# Nanobody variants against U6 snRNA-associated Sm-like protein LSm3

Target, LSm3: MADEVEQPPSTNTVEEPLDLIRLSLDERIYVKMRNDRELRGRLHAYDQHLNMILGDVEETVTTVEIDEETYEELYKSTKRNIPMLFVRGDGVVLVAPPLRVG

Starting nanobody, numbered sequentially along the chain: EVQLVESGGGLVQPGGSLRLSCAASGFTDRILAMAWYRQAPGKGRELVAGIIASGVTHYADSVKGRFTISRDNAKNTLYLQMNSLRPEDTAVYYCAAAVDDGSDDDEFDHWGQGTLVTVSS

Here is the predicted structure of the unmutated complex.
């Protein structure tokens, strides 16, 4: 709970998440969701609650199952393409501009 | 029962205008976003315009300045005002909605049947 924010500003011009997202408007953006769902898409729109519309989205969902007998972690990753996706702001963990990912 | 019903499509000359409507009914949950998609013959569906519940809008580059998306919250109706229509705007136009139904899924899962717009030179 106390360490839920781990995103120090990389410059003096980006102090809040909305400033970072605004710089990504009409650009590709990376969005990490709470449920191990990662999104890469073009940021079409956003609001003050971090609700966003993304286009041309590549979604990656990773699930981990634990075998109760062996305690081994079994990773399953699913990818799909979504032409347009609405992103609920209350589920967003992290956003990154595409320039940092390269 | 959730329903999206489009109307307003038709045949129009290049340079003309049409206004599409999408009536939303049967939603027991809040609509988070609505959008218009279109699908031309032989092509995939593409985003035309979207609107978030807060009122923020987005437009595809191909329609910016010509199309206007709006929503009447009292009537729960989505509109697309299409001006300066071109032959390449010919497509079936679909209304889509994303709702806050408590699931983990915030995709556009609700779609209308579509309304045909033909722009004929």
């Amino acid at each position: 709970m106390a360490d839920e924010v781990e995103q120090p500003p990389s410059t003096n011009t980006v102090e809040e998440p909305l400033d970072l997202i605004r710089l990504s408007l009409d650009e590709r953006i990376y969005v990490k969701m709470r449920n191990d769902r990662e999104l890469r898409g073009r940021l079409h729109a956003y609001d003050q609650h971090l609700n966003m519309i993304l286009g041309d989205v590549e979604e990656t969902v990773t699930t981990v199952e634990i075998d109760e007998e062996t305690y081994e972690e079994l990773y399953k990753s699913t990818k799909r393409n979504i032409p347009m996706l609405f992103v609920r702001g209350d589920g967003v963990v992290l956003v990154a501009p595409p320039l940092r990912v390269g | 029962e959730v329903q999206l019903v489009e109307s307003g499509g038709g045949l129009v000359q290049p340079g003309g205008s049409l206004r599409l409507s999408c009536a939303a009914s049967g939603f027991t949950d809040r609509i988070l976003a609505m959008a218009w998609y279109r699908q031309a013959p032989g092509k995939g569906r593409e985003l035309v315009a979207g609107i978030i519940a807060s009122g923020v809008t987005h437009y595809a580059d191909s329609v910016k300045g010509r199309f206007t998306i709006s929503r009447d919250n009292a009537k729960n109706t989505l509109y697309l005002q299409m001006n300066s229509l071109r032959p390449e705007d010919t497509a079936v136009y679909y209304c889509a909605a994303a709702v806050d139904d408590g699931s983990d899924d915030d995709e556009f899962d609700h779609w209308g049947q579509g309304t045909l717009v033909t722009v004929s030179s």

All structures and binding outcomes here are computed predictions, and none has been checked by experiment.

## Glu107Tyr

Glu107Tyr in CDR3 has no predicted effect on LSm3 binding. A hydrogen bond replaces the salt bridge to target Arg80, and packing against target Ile82 and Leu85 persists, suggesting an even exchange. The starting design remains the reference, the best design so far, on which each mutation is made.

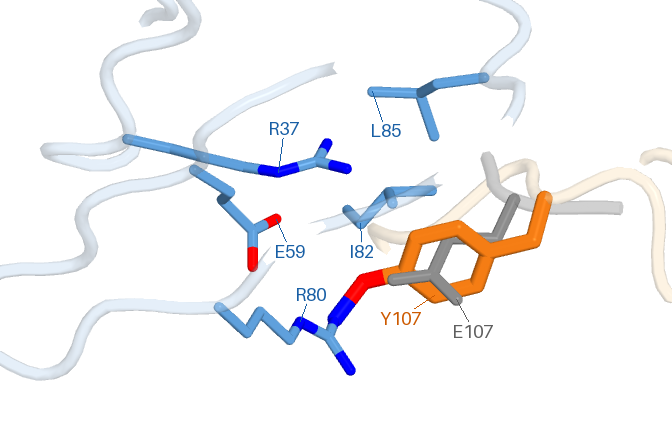
Glu107Tyr, with the old side chain in gray, the new one in orange and target residues, including Arg80, Ile82 and Leu85, in blue. The close-ups each come from a single predicted structure, whose polar contacts are dashed; some don't hold up in repeat predictions, and the text doesn't count them.

## His58Tyr

Relative to the reference, His58Tyr in CDR2 seems to leave predicted complex formation unaffected. Tyrosine still lies against target His44 and hydrogen-bonds to it. The bond to that residue's backbone, the contact with target Ala45 and the salt bridge from binder Lys64 to target Asp26 disappear at little apparent cost. His58 stays.

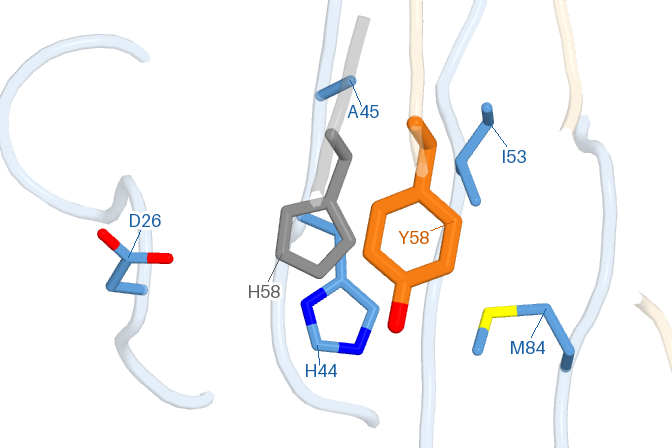
His58Tyr beside target Asp26, His44 and Ala45.

## Glu107Met

The computed result for Glu107Met is essentially unaltered binding. Methionine touches target Ile82 but gives up Leu85 and the Arg80 salt bridge. Binder Leu47 and Lys64 also lose target His44 and Asp26, respectively. These contacts appear dispensable in this background, and the reference is unchanged.

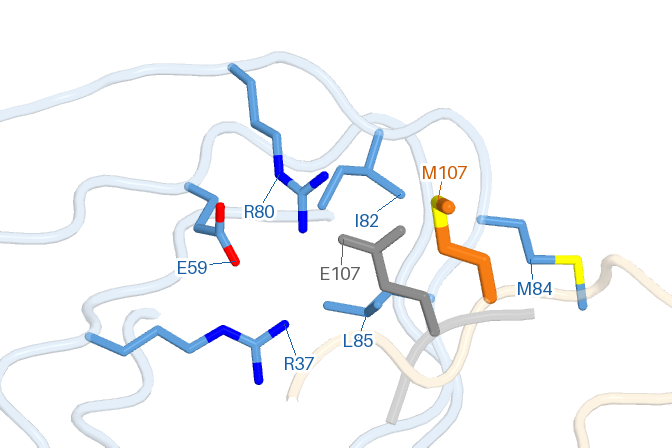
Glu107Met with target Arg80, Ile82 and Leu85.

## Ser54Arg

Ser54Arg in CDR2 is predicted to be neutral. Serine touches and hydrogen-bonds to target Asp47, whereas arginine finds no lasting partner despite its complementary charge. A nearby opposite charge does not guarantee a salt bridge for a long, flexible side chain. Ser54 is retained.

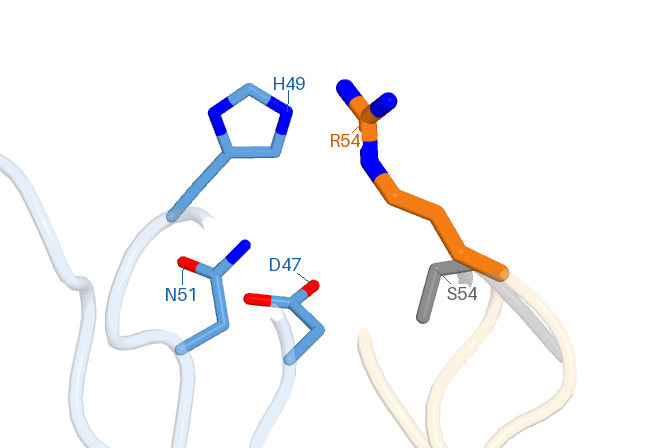
Ser54Arg near target Asp47, His49 and Asn51.

## Phe108Leu

Compared with the reference, Phe108Leu in CDR3 leaves modelled complex formation about the same. Phenylalanine spans target Met84, Leu85 and Phe86, while leucine keeps only Met84 and adds a backbone hydrogen bond to it.

Changes nearby may compensate. Binder Asp104 bonds to the backbone of target Arg88, and binder Asp105 meets target Leu85 and replaces binder Asp106 as the partner of target Arg37. The bridge from binder Lys64 to target Asp26 is lost. The mutation is not kept.

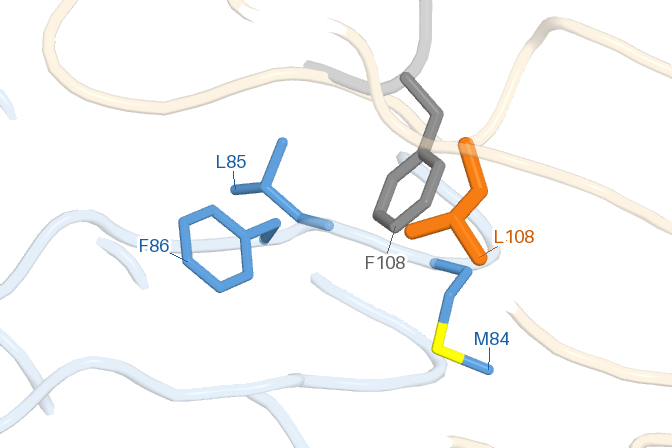
Phe108Leu against target Met84, Leu85 and Phe86.

## Ile51Val

Computed binding is unaltered by Ile51Val in CDR2. Both residues only graze target Ile53, so shortening the side chain probably removes little from the interface. Ile51 stays.

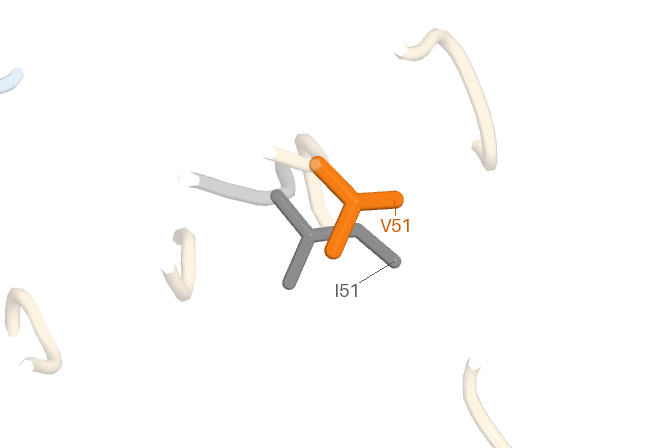
Ile51Val, with no target residue near enough to be drawn.

## Asp106Ala

Asp106Ala in CDR3 is predicted to be strongly favorable. Aspartate forms a salt bridge with target Arg37 and rests against target Phe86. Alanine instead makes a backbone-to-backbone hydrogen bond with Phe86, which lies in a strand. Binder Asp104 also gains a backbone bond with target Arg88 and contact with target Gly91.

A small, uncharged side chain plausibly lets the loop settle along the strand. This seems to outweigh both the approach of Asp104 to the like-charged target Asp90 and the loss of contact between binder Ala98 and Phe86. The variant becomes the reference.

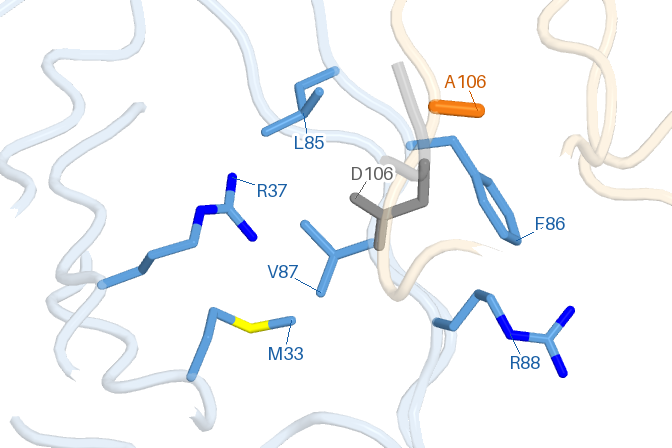
Asp106Ala with target Arg37, Phe86 and Arg88.

## Phe108Met

Relative to the new reference, Phe108Met is predicted to disfavor complex formation. The ring now covers target Ile53, Met84, Leu85 and Phe86, whereas methionine holds only Met84, adding a backbone bond there. Reduced hydrophobic coverage may be responsible, although leucine narrows the contacts without penalty in the Asp106 background, so the cost may depend on how the loop sits. Phe108 stays.

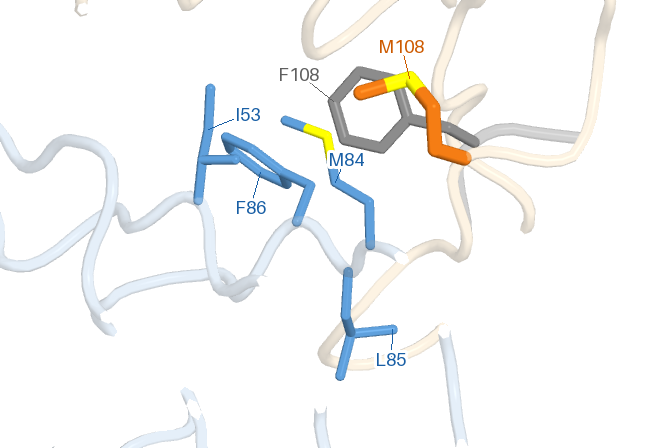
Phe108Met against target Ile53, Met84, Leu85 and Phe86.

## Glu107Trp

Glu107Trp gives weaker computed binding. Tryptophan keeps target Ile82 and adds Leu85, but merely lies against Arg80 where glutamate forms a salt bridge. Because tyrosine and methionine drop the charge harmlessly in the starting design, the penalty may reflect indole bulk or a greater need for the bridge beside Ala106. Glu107 is retained.

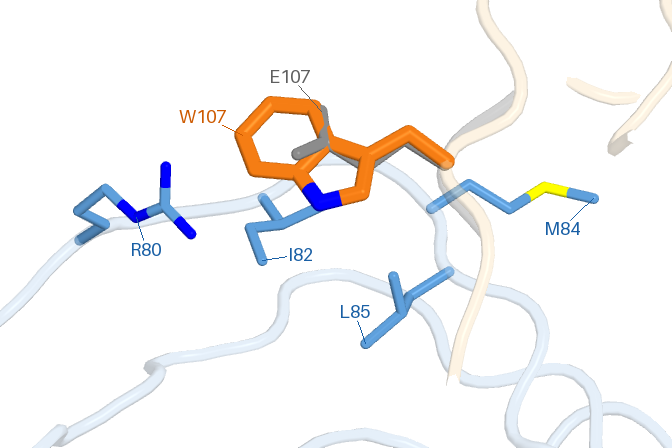
Glu107Trp beside target Arg80, Ile82 and Leu85.

## Ala106Gly

Ala106Gly is strongly unfavorable in the prediction. The backbone bond to target Phe86 survives, and binder Leu32 gains target Arg88. However, binder Asp104 loses its Arg88 backbone bond and its contact with target Gly91, and binder Asp105 loses a salt bridge to target Arg37. Glycine's flexibility probably loosens the neighboring stretch of loop. Ala106 stays.

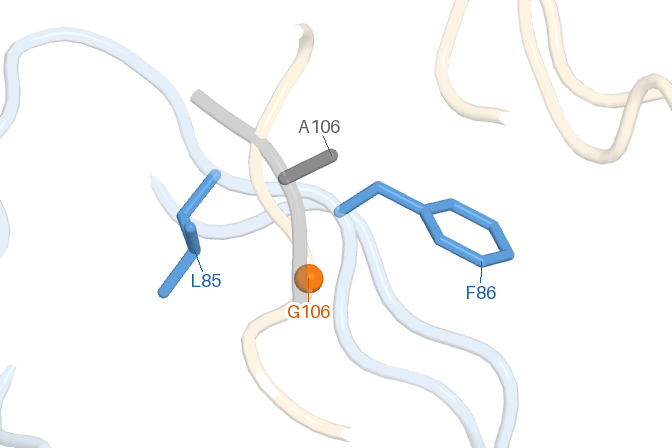
Ala106Gly next to target Leu85 and Phe86.

## Leu32Lys

Against the reference, Leu32Lys in CDR1 seems to leave predicted complex formation unaffected. Lysine contacts target Phe86 as leucine does, presumably through its hydrocarbon stem, while binder Ile52 trades Phe86 for target Met52. The mutation is not carried forward.

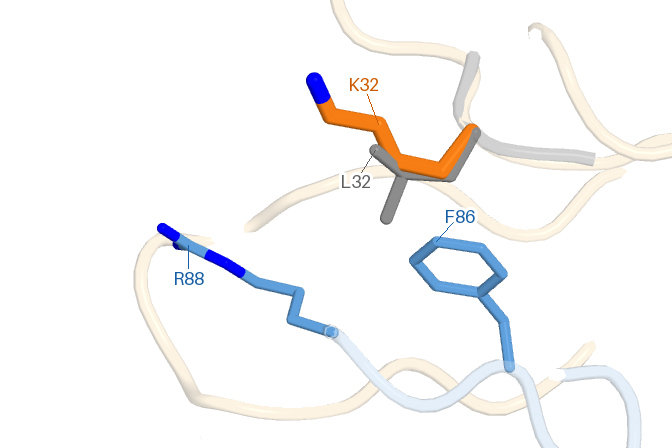
Leu32Lys with target Phe86 and Arg88.

## Ile52Phe

Weaker binding is computed for Ile52Phe in CDR2. Phenylalanine keeps target Ala45, Tyr46, Ile53 and Phe86 and adds Met52, but binder Ser54 loses its hydrogen bond and packing with target Asp47. The larger ring may displace its neighbor, though the neutral Ser54Arg result suggests that this loss is not the whole explanation. Ile52 stays.

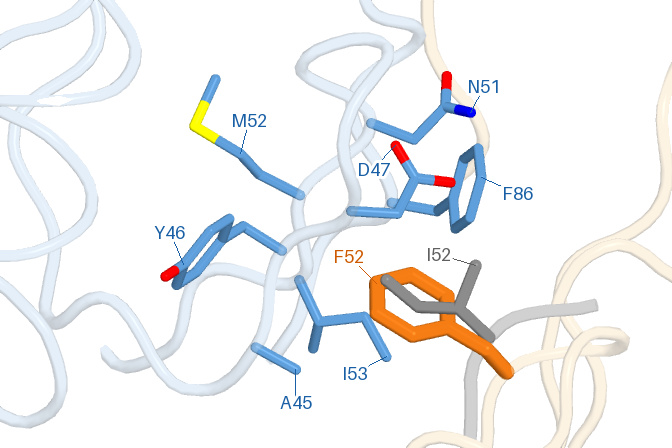
Ile52Phe among target Ala45, Tyr46, Asp47, Met52, Ile53 and Phe86.

## Phe108Val

Phe108Val is predicted to be strongly unfavorable. Like methionine, valine keeps target Met84 and bonds to its backbone while losing Ile53, Leu85 and Phe86. The contacts do not explain the larger penalty, but a short, beta-branched side chain may fill the space less well. The reference is unchanged.

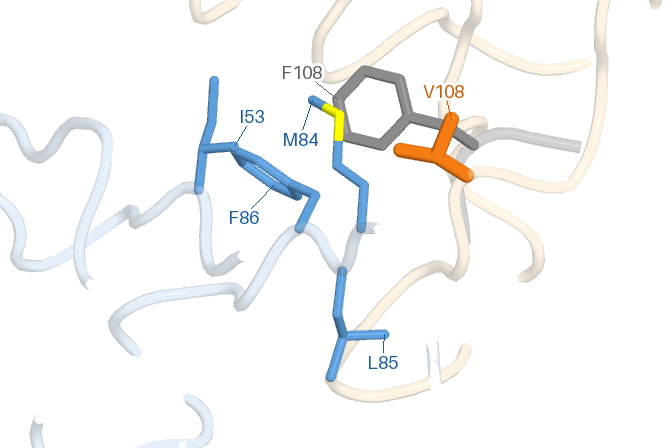
Phe108Val facing target Ile53, Met84, Leu85 and Phe86.

## Ala35Tyr

Relative to the reference, Ala35Tyr in CDR1 is predicted to favor complex formation. Alanine scarcely reaches target Met84, whereas tyrosine packs against both Met84 and Ile53. The ring probably fills a gap over this hydrophobic patch, outweighing the loss of binder Ile52's contact with target Phe86 and binder His58's bond to the target His44 backbone. Tyr35 joins Ala106 in the reference.

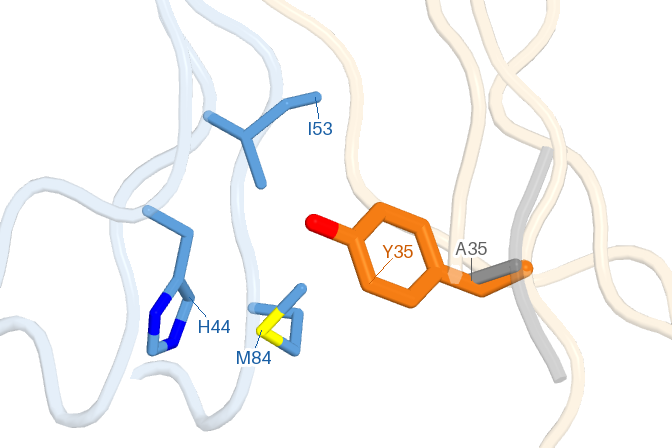
Ala35Tyr with target His44, Ile53 and Met84.

## Ala106Trp

The computed result for Ala106Trp is much weaker binding. Tryptophan preserves the backbone bond and adds packing with target Met33, Phe86, Val87 and Arg88. Meanwhile, binder Asp104 loses the salt bridge and packing it has with target Arg34 in the reference. Accommodating the indole may distort the loop despite the broader contact. Ala106 is retained.

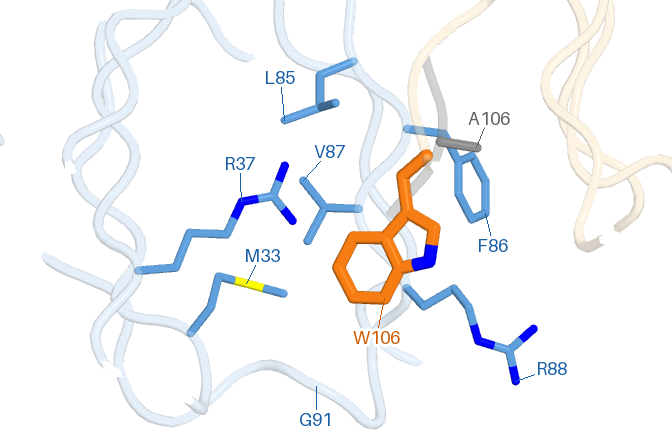
Ala106Trp among target Met33, Phe86, Val87 and Arg88.

## Ala106Glu

Ala106Glu is unfavorable for predicted binding. The backbone bond to target Phe86 persists, binder Ile52 and Phe108 regain Phe86, and binder Asp105 reaches target Val87, so the contacts do not account for the decline. As aspartate also fares worse than alanine, an acidic group may be costly to accommodate here. The reference stands.

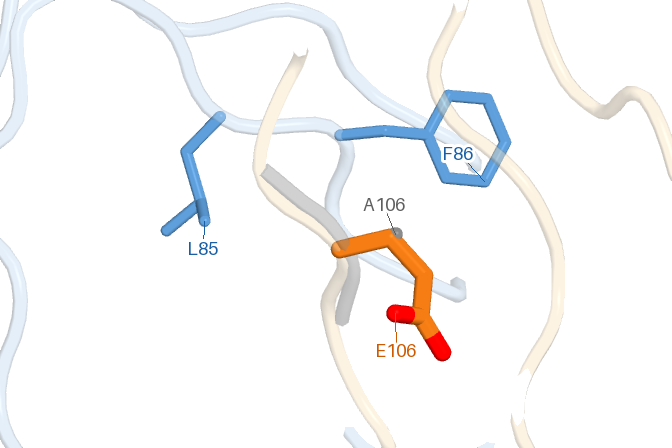
Ala106Glu next to target Leu85 and Phe86.

## Asp105Thr

Compared with the reference, Asp105Thr in CDR3 seems to favor modelled complex formation. Threonine exchanges the salt bridge to target Arg37 for a hydrogen bond and packing, keeps target Leu85 and adds Val87. Binder Asp104 also gains target Met33. A hydroxyl paired with a methyl group probably suits this partly polar, partly hydrophobic surface better than a carboxylate. Thr105 enters the reference.

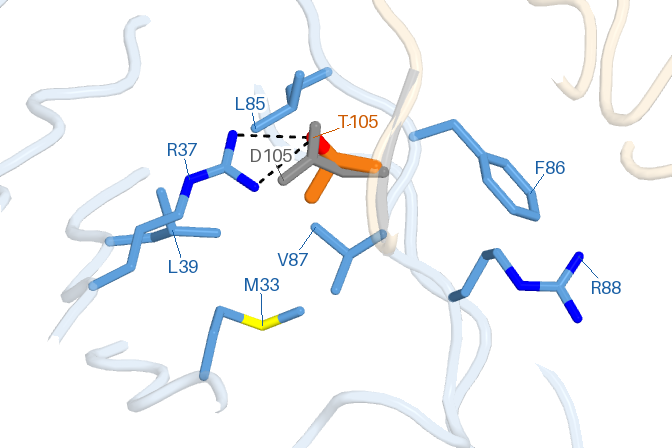
Asp105Thr with target Met33, Arg37, Leu85 and Val87.

## His58Trp

Computed binding is about the same with His58Trp. Tryptophan loses the hydrogen bond to target His44 but extends its packing from that residue to Ala45 and Ile53, and binder Glu107 gains target Leu85. Losses elsewhere may cancel this, as binder Ala33, Tyr35 and Ile52 part from target Phe86, Ile53 and Ala45, respectively. His58 stays.

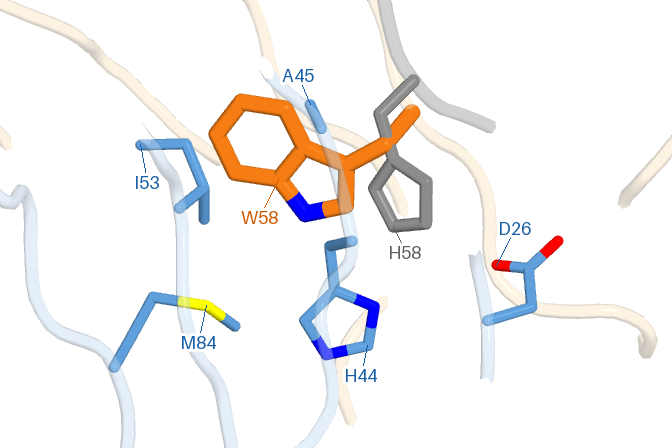
His58Trp beside target His44, Ala45 and Ile53.

## Leu32Val

Leu32Val has no predicted effect on binding. Valine maintains the contact with target Phe86, which loses binder Ala33 but gains packing from binder Ala106, and binder Glu107 picks up target Leu85. Together with the lysine result, this suggests that a modest aliphatic surface suffices here. Leu32 is retained.

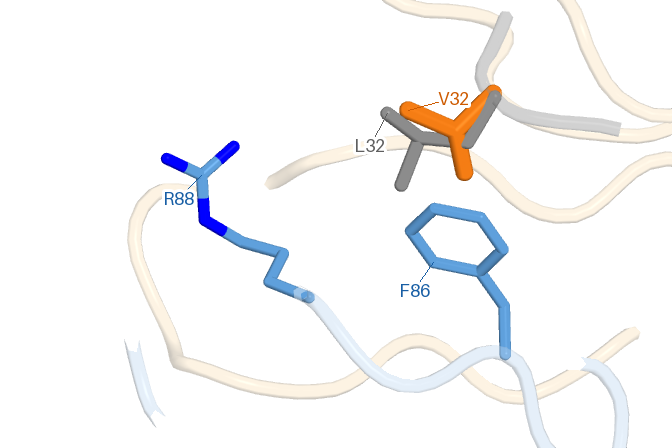
Leu32Val near target Phe86 and Arg88.

## Final design

The best design carries Ala35Tyr, Asp105Thr and Ala at position 106 from Asp106Ala. Its predicted binding is far better than that of the starting nanobody, and its interface is modelled with confidence.

Final sequence: EVQLVESGGGLVQPGGSLRLSCAASGFTDRILAMYWYRQAPGKGRELVAGIIASGVTHYADSVKGRFTISRDNAKNTLYLQMNSLRPEDTAVYYCAAAVDDGSDTAEFDHWGQGTLVTVSS

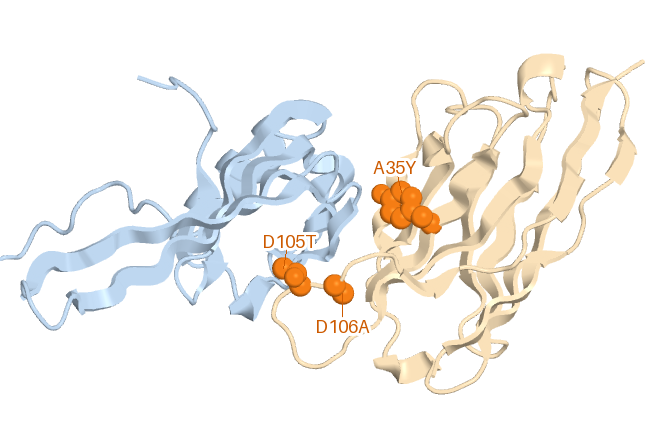
The final complex, with LSm3 in pale blue, the nanobody in pale orange and the side chains that differ from the start as orange spheres.

## What the predictions favor against LSm3

The predictions favor a CDR3 that lies along the target from Met84 to Arg88, with backbone hydrogen bonds from binder Ala106 to target Phe86 and from binder Asp104 to target Arg88. Binder position 106 does best with alanine, apparently because it is small and uncharged yet less flexible than glycine. Position 105 favors threonine over aspartate, combining a hydrogen bond to target Arg37 with hydrophobic contact. Around these residues, binder Asp100, Asp104 and Glu107 pair with target Arg88, Arg34 and Arg80, respectively.

Aromatic side chains at binder positions 35 and 108 are favored for covering target Ile53 and Met84, and isoleucine suits position 52, against target Ala45, Tyr46 and Ile53. Binder positions 32, 51, 54 and 58 tolerate the substitutions tried without benefit. The predictions argue against glycine, tryptophan or an acidic residue at 106 and, with Ala106 in place, against methionine and especially valine at 108, tryptophan at 107 and phenylalanine at 52.